# Side-chain replacements in a minibinder against a bacterial cysteine-rich small domain

This site on a bacterial cysteine-rich small domain-containing protein posed a problem of mixed chemistry. Aromatic rings, cysteines and aliphatic side chains lay among charged residues of both signs, so a binder had to cover nonpolar surface while leaving polar groups with either a partner or access to water.

Target sequence: MGYETWVQEHATAHKKIIDKLLQQGYDKEQIIDYFDFENMKEKESDFCPLYAKNKKCHDMEELNCYLCSCPNFRFNDKGIKKIDNKTQFSYCSIESKDGRQGIYGEKIHQDCSGCTVPHHRAYVQKHFDLDWAKIMQVCKV

Starting minibinder, 83 residues: GELSLLPSGMSEEESRKMIDEIYEDFIEAVKERGLDIEEEFSEEEIKEAIKIIFRIFPPYHHAYRFLLEYPEDAIEIIKEIKQ

This is the structural model for those sequences.
């Protein structure tokens, strides 16, 4: 399963939750609070396999899951371009200081394991749209 | 060099424990498909490759689903990493 298939399936799961919350009368701030790790782990156990393990993907006192995968992530499952005989498959559009280039064999991928940018509540508020897929449509390059 | 695992701020002990759990889930998925990777690679080699897979496929639930739902493809990536 490449990035594109994952994005499509995740968009479906995300939209299902949003439709439910809107039907229950949630406003923007309530939706953002709903996507806090502790609440999502309890109420949406199928949204992320880490919830069953009681593990946050990053060590943060408050971790928000609304913008999971990050709107700054850029990818193409067929490769973006060649760099020094290697094929780049992903990069960060903002070159986050907490990210790095991951190289394995002849492939280059963006390593975001040290980066928490999309998980901060203030970031989610600033980049919010009810349609997660719309936020992420720029990610496929 | 040895790759640090998984998310920033996680202790080495927590990281090792999480990799052990992912490894067990992955090996189970491999066996359910009638596949075998353990004759070709050691447990440690597979765990090191799993760490790489989690760096390739942010977010981590993408990488985790990849290992569980597409173990044939994951085995191919592990072979590529070790070659």

Every structure here was predicted, and every change in binding was a model's assessment of those structures, not a measurement. Each trial was compared with the parent, meaning the best design up to that point. All replacements were in the binder, and target residues are identified as such.

## Trial 1: leucine in place of Glu21, valine in place of Phe57, threonine in place of Pro58, tyrosine in place of Arg65

This set ranked worse than the starting design. Phe57 had packed against target Tyr3, Pro58 against target Phe73 and Cys112, and Arg65 had formed a salt bridge with target Glu9. Glu21 had only grazed target Lys53. The variant could not be placed reliably, so no single replacement could be blamed.

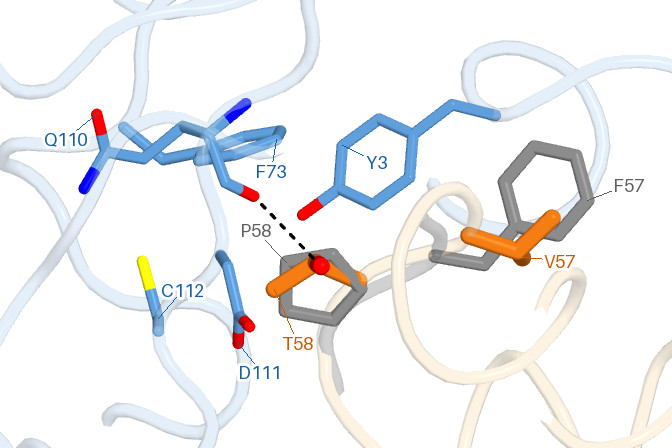
Threonine in place of Pro58 and valine in place of Phe57 near target Tyr3, Phe73 and Cys112, with old side chains gray, new ones orange and target residues blue. Here and below, any dashes link polar atoms that lie close in one sampled model; a bond that most other predictions lack is treated as absent in the text.

## Trial 2: aspartate in place of Glu80

The shorter acid was computed to be favorable and was carried forward. Glu80 had formed a salt bridge with target Lys107, whereas Asp80 made no consistent contact in this prediction. The contacts did not explain the gain.

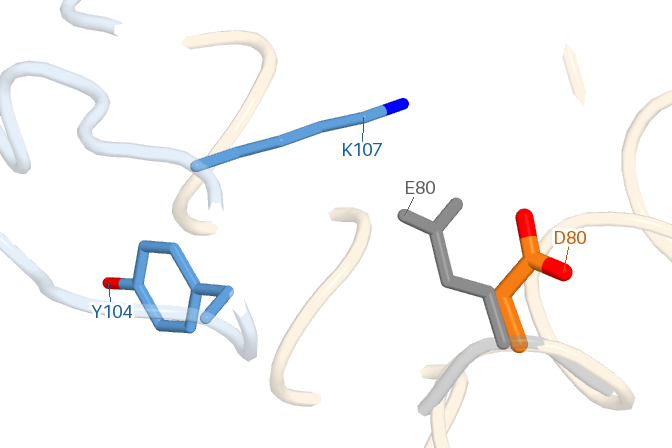
Aspartate in place of Glu80, with target Tyr104 and Lys107.

## Trial 3: leucine in place of Ile56, valine in place of Pro58, leucine in place of Arg65, tyrosine in place of Phe66

Predicted affinity fell sharply. In the parent, Ile56 lay against target Tyr104 and His109, Pro58 against target Phe73 and Cys112, and both Arg65 and Phe66 against target Met1. Leucine at 65 could not reproduce the charge pairing with target Glu9, but without a dependable bound structure the cause stayed open.

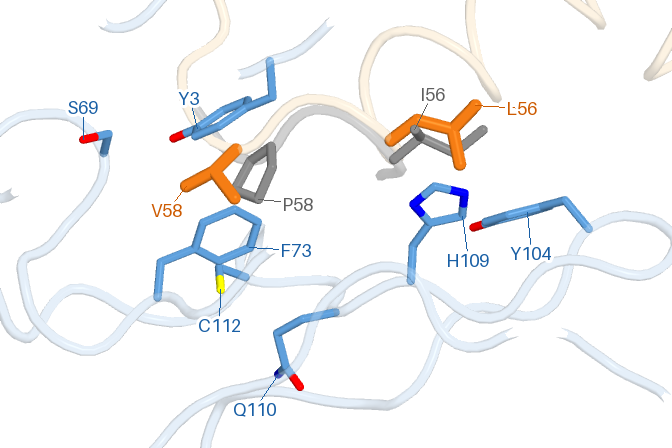
Valine in place of Pro58 and leucine in place of Ile56, near target Tyr3, Phe73, Tyr104 and His109.

## Trial 4: valine in place of Pro58

On its own, this replacement ranked worse than the parent. Valine still met target Phe73 and Cys112, and Arg55 even gained a hydrogen bond to target Ser113. Proline restricts backbone rotation, so its advantage may have lain in shaping the loop.

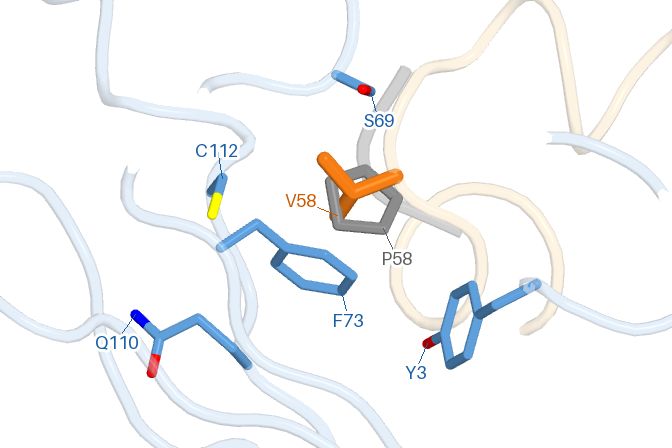
Valine in place of Pro58, beside target Phe73 and Cys112.

## Trial 5: serine in place of Pro7, alanine in place of Ile52, glutamine in place of Arg55, tryptophan in place of Pro59

By the model, this variant was far less likely to bind. Pro7 had touched target Ser113, Ile52 had covered target Tyr104, Arg55 had paired with target Asp111, and Pro59 had sat against target Trp6 and Ser69. No trustworthy complex emerged. Lost packing at 52 and crowding at 59 were plausible causes, though neither was isolated.

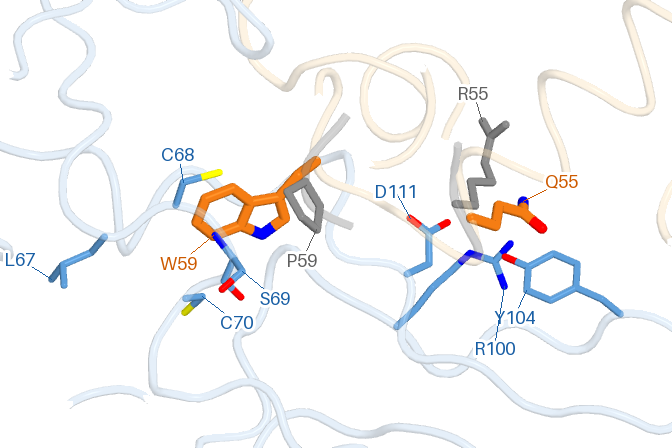
Tryptophan in place of Pro59 and glutamine in place of Arg55, overlaid on the parent's pose near target Ser69, Arg100 and Asp111.

## Trial 6: threonine in place of Pro7, aspartate in place of Ser8, serine in place of Tyr64, tryptophan in place of Arg65

The combination was computed to be strongly unfavorable. It removed the Tyr64 ring, which had rested on target Pro49, Leu50 and Lys53, along with the Arg65 charge facing target Glu9. It also put an acid where Ser8 had brushed target Asp59, perhaps causing repulsion. The bound geometry was too uncertain to check these ideas.

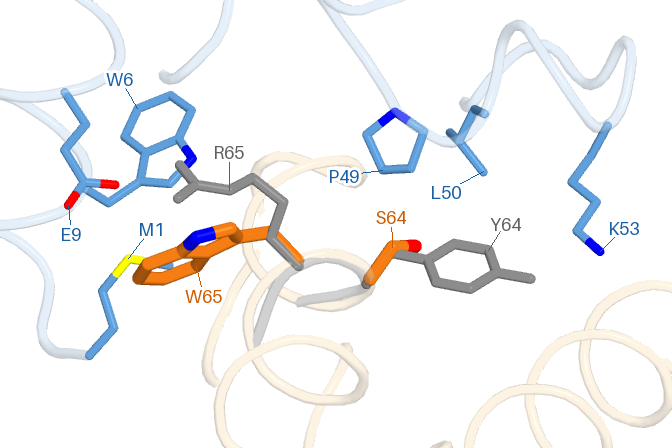
Tryptophan in place of Arg65 and serine in place of Tyr64, overlaid on the parent's pose near target Glu9, Pro49 and Leu50.

## Trial 7: alanine in place of Ser8, leucine in place of Phe57, phenylalanine in place of Tyr64, aspartate in place of Tyr70

These replacements ranked far below the parent. Three contacting aromatics changed together: Phe57 at target Tyr3, Tyr64 at the patch around target Leu50, and Tyr70 at target Met1. The model found no convincing placement, and the individual effects could not be separated.

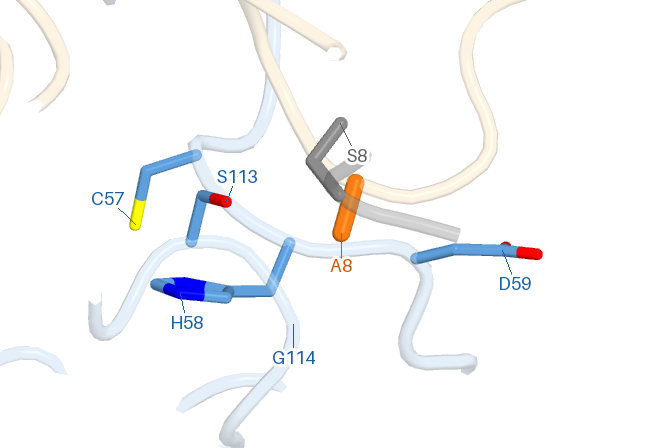
Alanine in place of Ser8, near target Cys57, His58, Asp59 and Ser113.

## Trial 8: leucine in place of Ile56

This replacement alone was expected to hurt badly. Ile56 had packed against target Tyr104 and His109 while its backbone hydrogen-bonded to target Tyr3; with leucine, the binder had no reliable position. The two side chains are isomers, but isoleucine branches nearer the backbone, which suggested that exact shape mattered here. This change could also have been enough to account for trial 3.

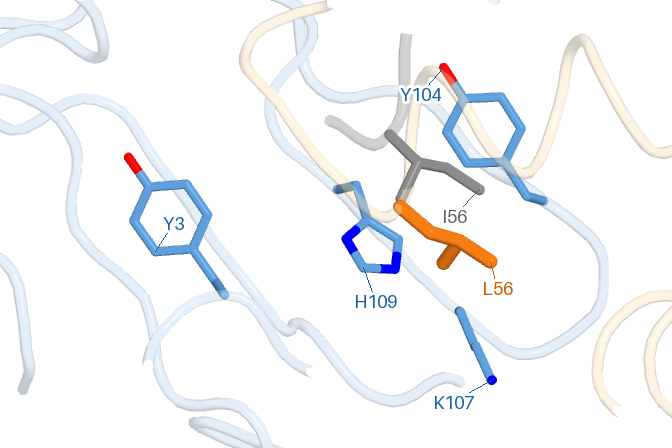
Leucine in place of Ile56, among target Tyr3, Tyr104 and His109.

## Trial 9: phenylalanine in place of Tyr70

Removing the hydroxyl lowered predicted affinity. Tyr70 had leaned on target Met1, while Phe70 kept no persistent contact with the target. The hydroxyl may have supplied the reach or polarity needed at the target's amino terminus.

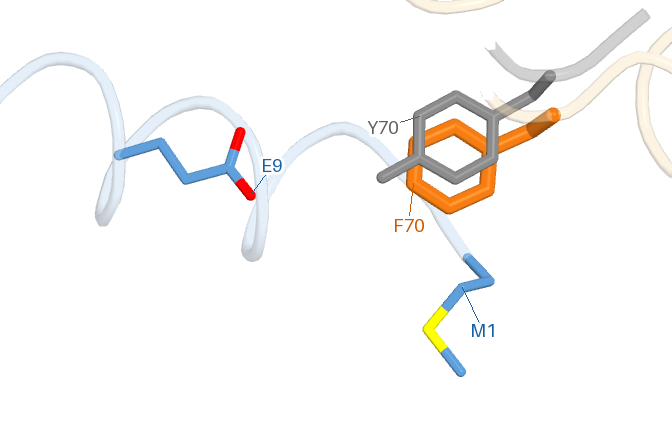
Phenylalanine in place of Tyr70, with target Met1 and Glu9.

## Trial 10: serine in place of Pro59

Predicted affinity rose sharply, and Ser59 joined Asp80 in the parent. Proline had packed against target Trp6 and Ser69, whereas serine formed a hydrogen bond with that Ser69. Unlike proline, serine can donate hydrogen bonds, which probably suited this polar neighbor.

Nearby contacts shifted too. Pro58 traded target Cys112 for Ser69, His61 gained packing with target Phe47, and Arg65 left target Met1 and Glu9 for Trp6. Some of the benefit may therefore have come from the loop settling differently.

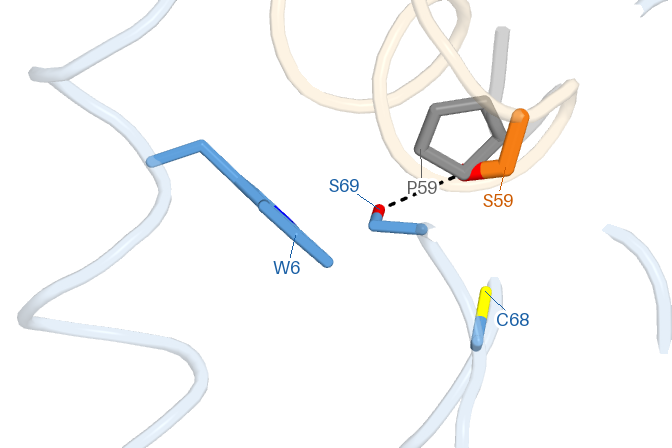
Serine in place of Pro59, beside target Trp6, Cys68 and Ser69.

## Trial 11: phenylalanine in place of Arg55, arginine in place of Phe57, leucine in place of Tyr64, leucine in place of Ile77

The model judged this design much less likely to bind than the parent. Phe55 touched target Asp111 without the former salt bridge, and Arg57 only skimmed target Tyr3, where the phenyl ring had packed. Leu64 preserved contact with target Pro49 and Leu50, and position 77 stayed peripheral. Ser59 also lost its hydrogen bond to target Ser69, so several losses could have contributed.

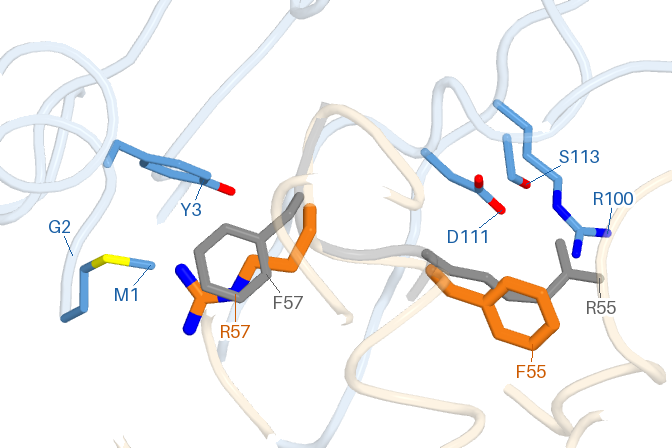
Phenylalanine in place of Arg55 and arginine in place of Phe57, near target Tyr3, Arg100 and Asp111.

## Trial 12: glutamate in place of Ser8, glutamate in place of Asp25, arginine in place of Phe54, alanine in place of Ile56

Together these ranked far worse. Ala56 kept the backbone hydrogen bond to target Tyr3 and the contact with target His109, but no longer packed against target Tyr3 or Tyr104. The Ser59 hydrogen bond also disappeared. Glu25 retained the salt bridge to target Lys53, and positions 8 and 54 made little or no contact. Given trial 8, position 56 was the likeliest cause, although alanine was not tested alone.

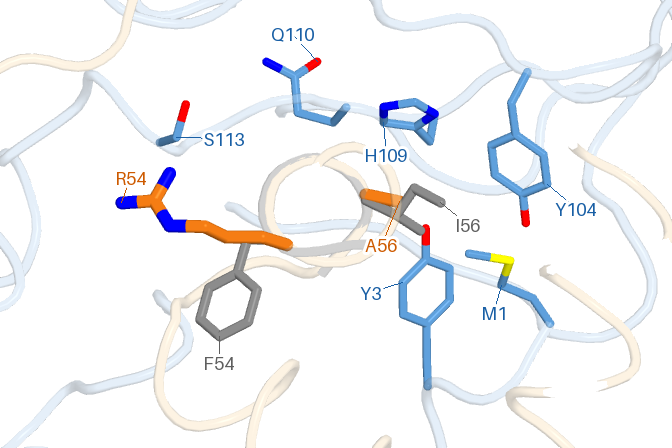
Alanine in place of Ile56 and arginine in place of Phe54, near target Tyr3, Tyr104, His109 and Ser113.

## Trial 13: lysine in place of His61

Lysine was computed to be unfavorable. It kept the hydrogen bond to the backbone of target Phe47 and added one to target His10, but gave up histidine's packing with target Trp6 and Pro49. Farther away, Glu14 lost its salt bridge to target Lys55. The new bond apparently did not repay these losses.

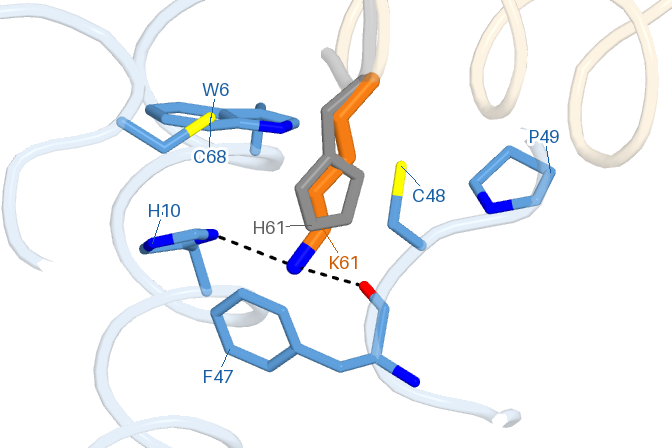
Lysine in place of His61, among target Trp6, His10, Phe47 and Pro49.

## Trial 14: lysine in place of Arg55

Predicted affinity was essentially unchanged, and the parent kept arginine. Lysine remained against target Asp111, losing the salt bridge but also the close approach to the positive charge of target Arg100. Tyr60 gained a hydrogen bond to the backbone of target Ser113. These effects may have roughly cancelled.

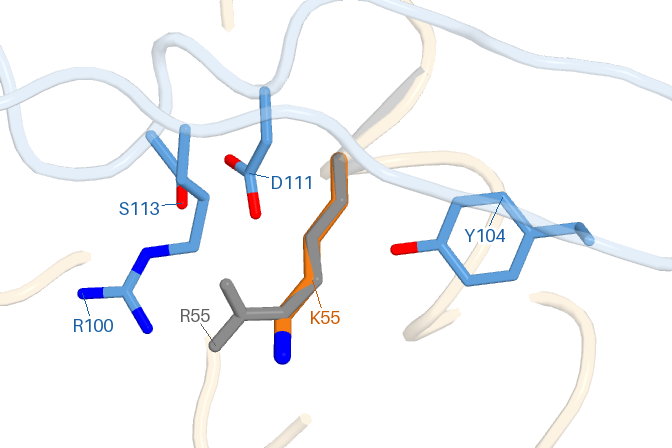
Lysine in place of Arg55, with target Arg100 and Asp111.

## Trial 15: threonine in place of Pro7, aspartate in place of His61, serine in place of Tyr64, glutamate in place of Asp73

This set was expected to help, and all four replacements entered the parent. Asp61 gave up histidine's bond to target Phe47 but hydrogen-bonded to target Trp6, whose indole can donate to a carboxylate, and stayed against target Pro49. The longer Glu73 reached the backbone of target Met1 with a hydrogen bond that Asp73 had lacked.

Thr7 lost proline's contact with target Ser113, which Leu5 picked up, and Ser64 shed most of the tyrosine's packing. The new hydrogen bonds may have outweighed the losses, but no one replacement could be credited. Thr7 and Ser64 had also appeared in trial 6, showing that a poor combination can contain changes tolerated in another setting.

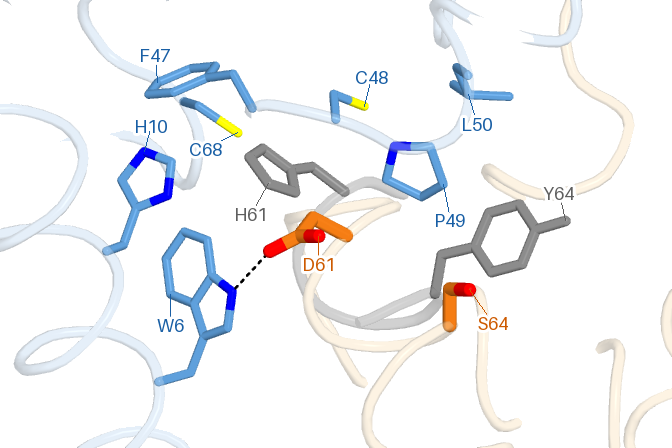
Aspartate in place of His61 and serine in place of Tyr64, near target Trp6, Phe47, Pro49 and Leu50.

## Trial 16: tryptophan in place of Arg65

Tryptophan made binding less likely, by the model. It spread over target Gly2, Thr5, Trp6 and Glu9, exchanging arginine's salt bridge to that glutamate for a hydrogen bond. Position 65, His62 and Tyr70 all lost contact with target Met1, suggesting that the bulky ring disturbed the fit around the amino terminus.

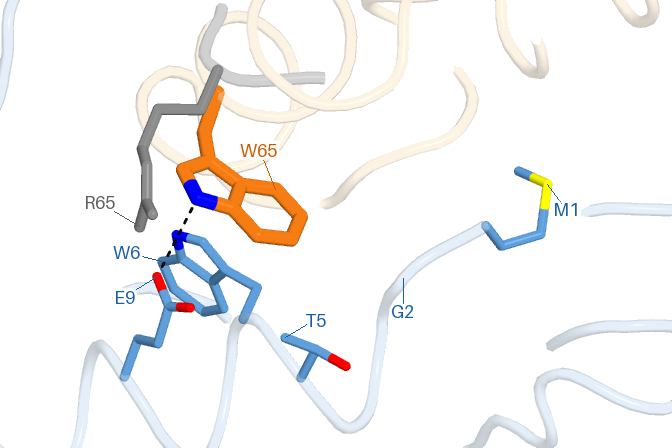
Tryptophan in place of Arg65, beside target Met1, Gly2, Thr5, Trp6 and Glu9.

## The resulting design

The best design came from trial 15 and ranked far better than the start. It carried Thr7, Ser59, Asp61, Ser64, Glu73 and Asp80.

Final sequence: GELSLLTSGMSEEESRKMIDEIYEDFIEAVKERGLDIEEEFSEEEIKEAIKIIFRIFPSYDHASRFLLEYPEEAIEIIKDIKQ

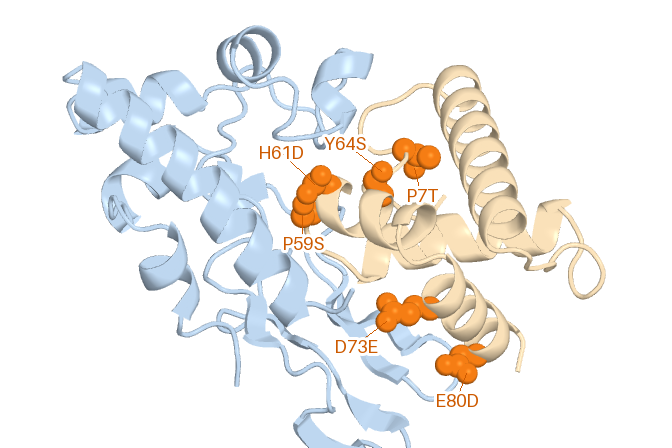
The whole final complex, with the target pale blue, the binder pale orange and side chains that differ from the start as orange spheres.

Its interface was predicted with confidence, although individual contacts varied between predictions. Here Asp80 did pair with target Lys107, and Ser59 lay against target Trp6 without its earlier hydrogen bond.

## What the predictions favored

The predictions favored an interface centered on binder residues 56 to 62. Position 56 called for isoleucine's branched shape against target Tyr104 and His109, and position 58 preferred proline to valine beside target Phe73. Small, polar serine at 59 gave the largest predicted gain. Phe57 and His62 supplied rings against target Tyr3, though neither was tested alone, and the better-ranked designs kept position 61 in touch with target Trp6 and Pro49.

Around that center, the model favored enclosing target Met1 with His62, Arg65, Phe66 and Tyr70, possibly aided by Glu73. Either arginine or lysine served at 55 near target Asp111, and acidic side chains faced target Lys53, Lys55 and Lys107. The clearest replacements to avoid were leucine at 56, valine at 58, lysine at 61, tryptophan at 65 and phenylalanine at 70. Neither chemical similarity nor added contacts guaranteed a better predicted binder.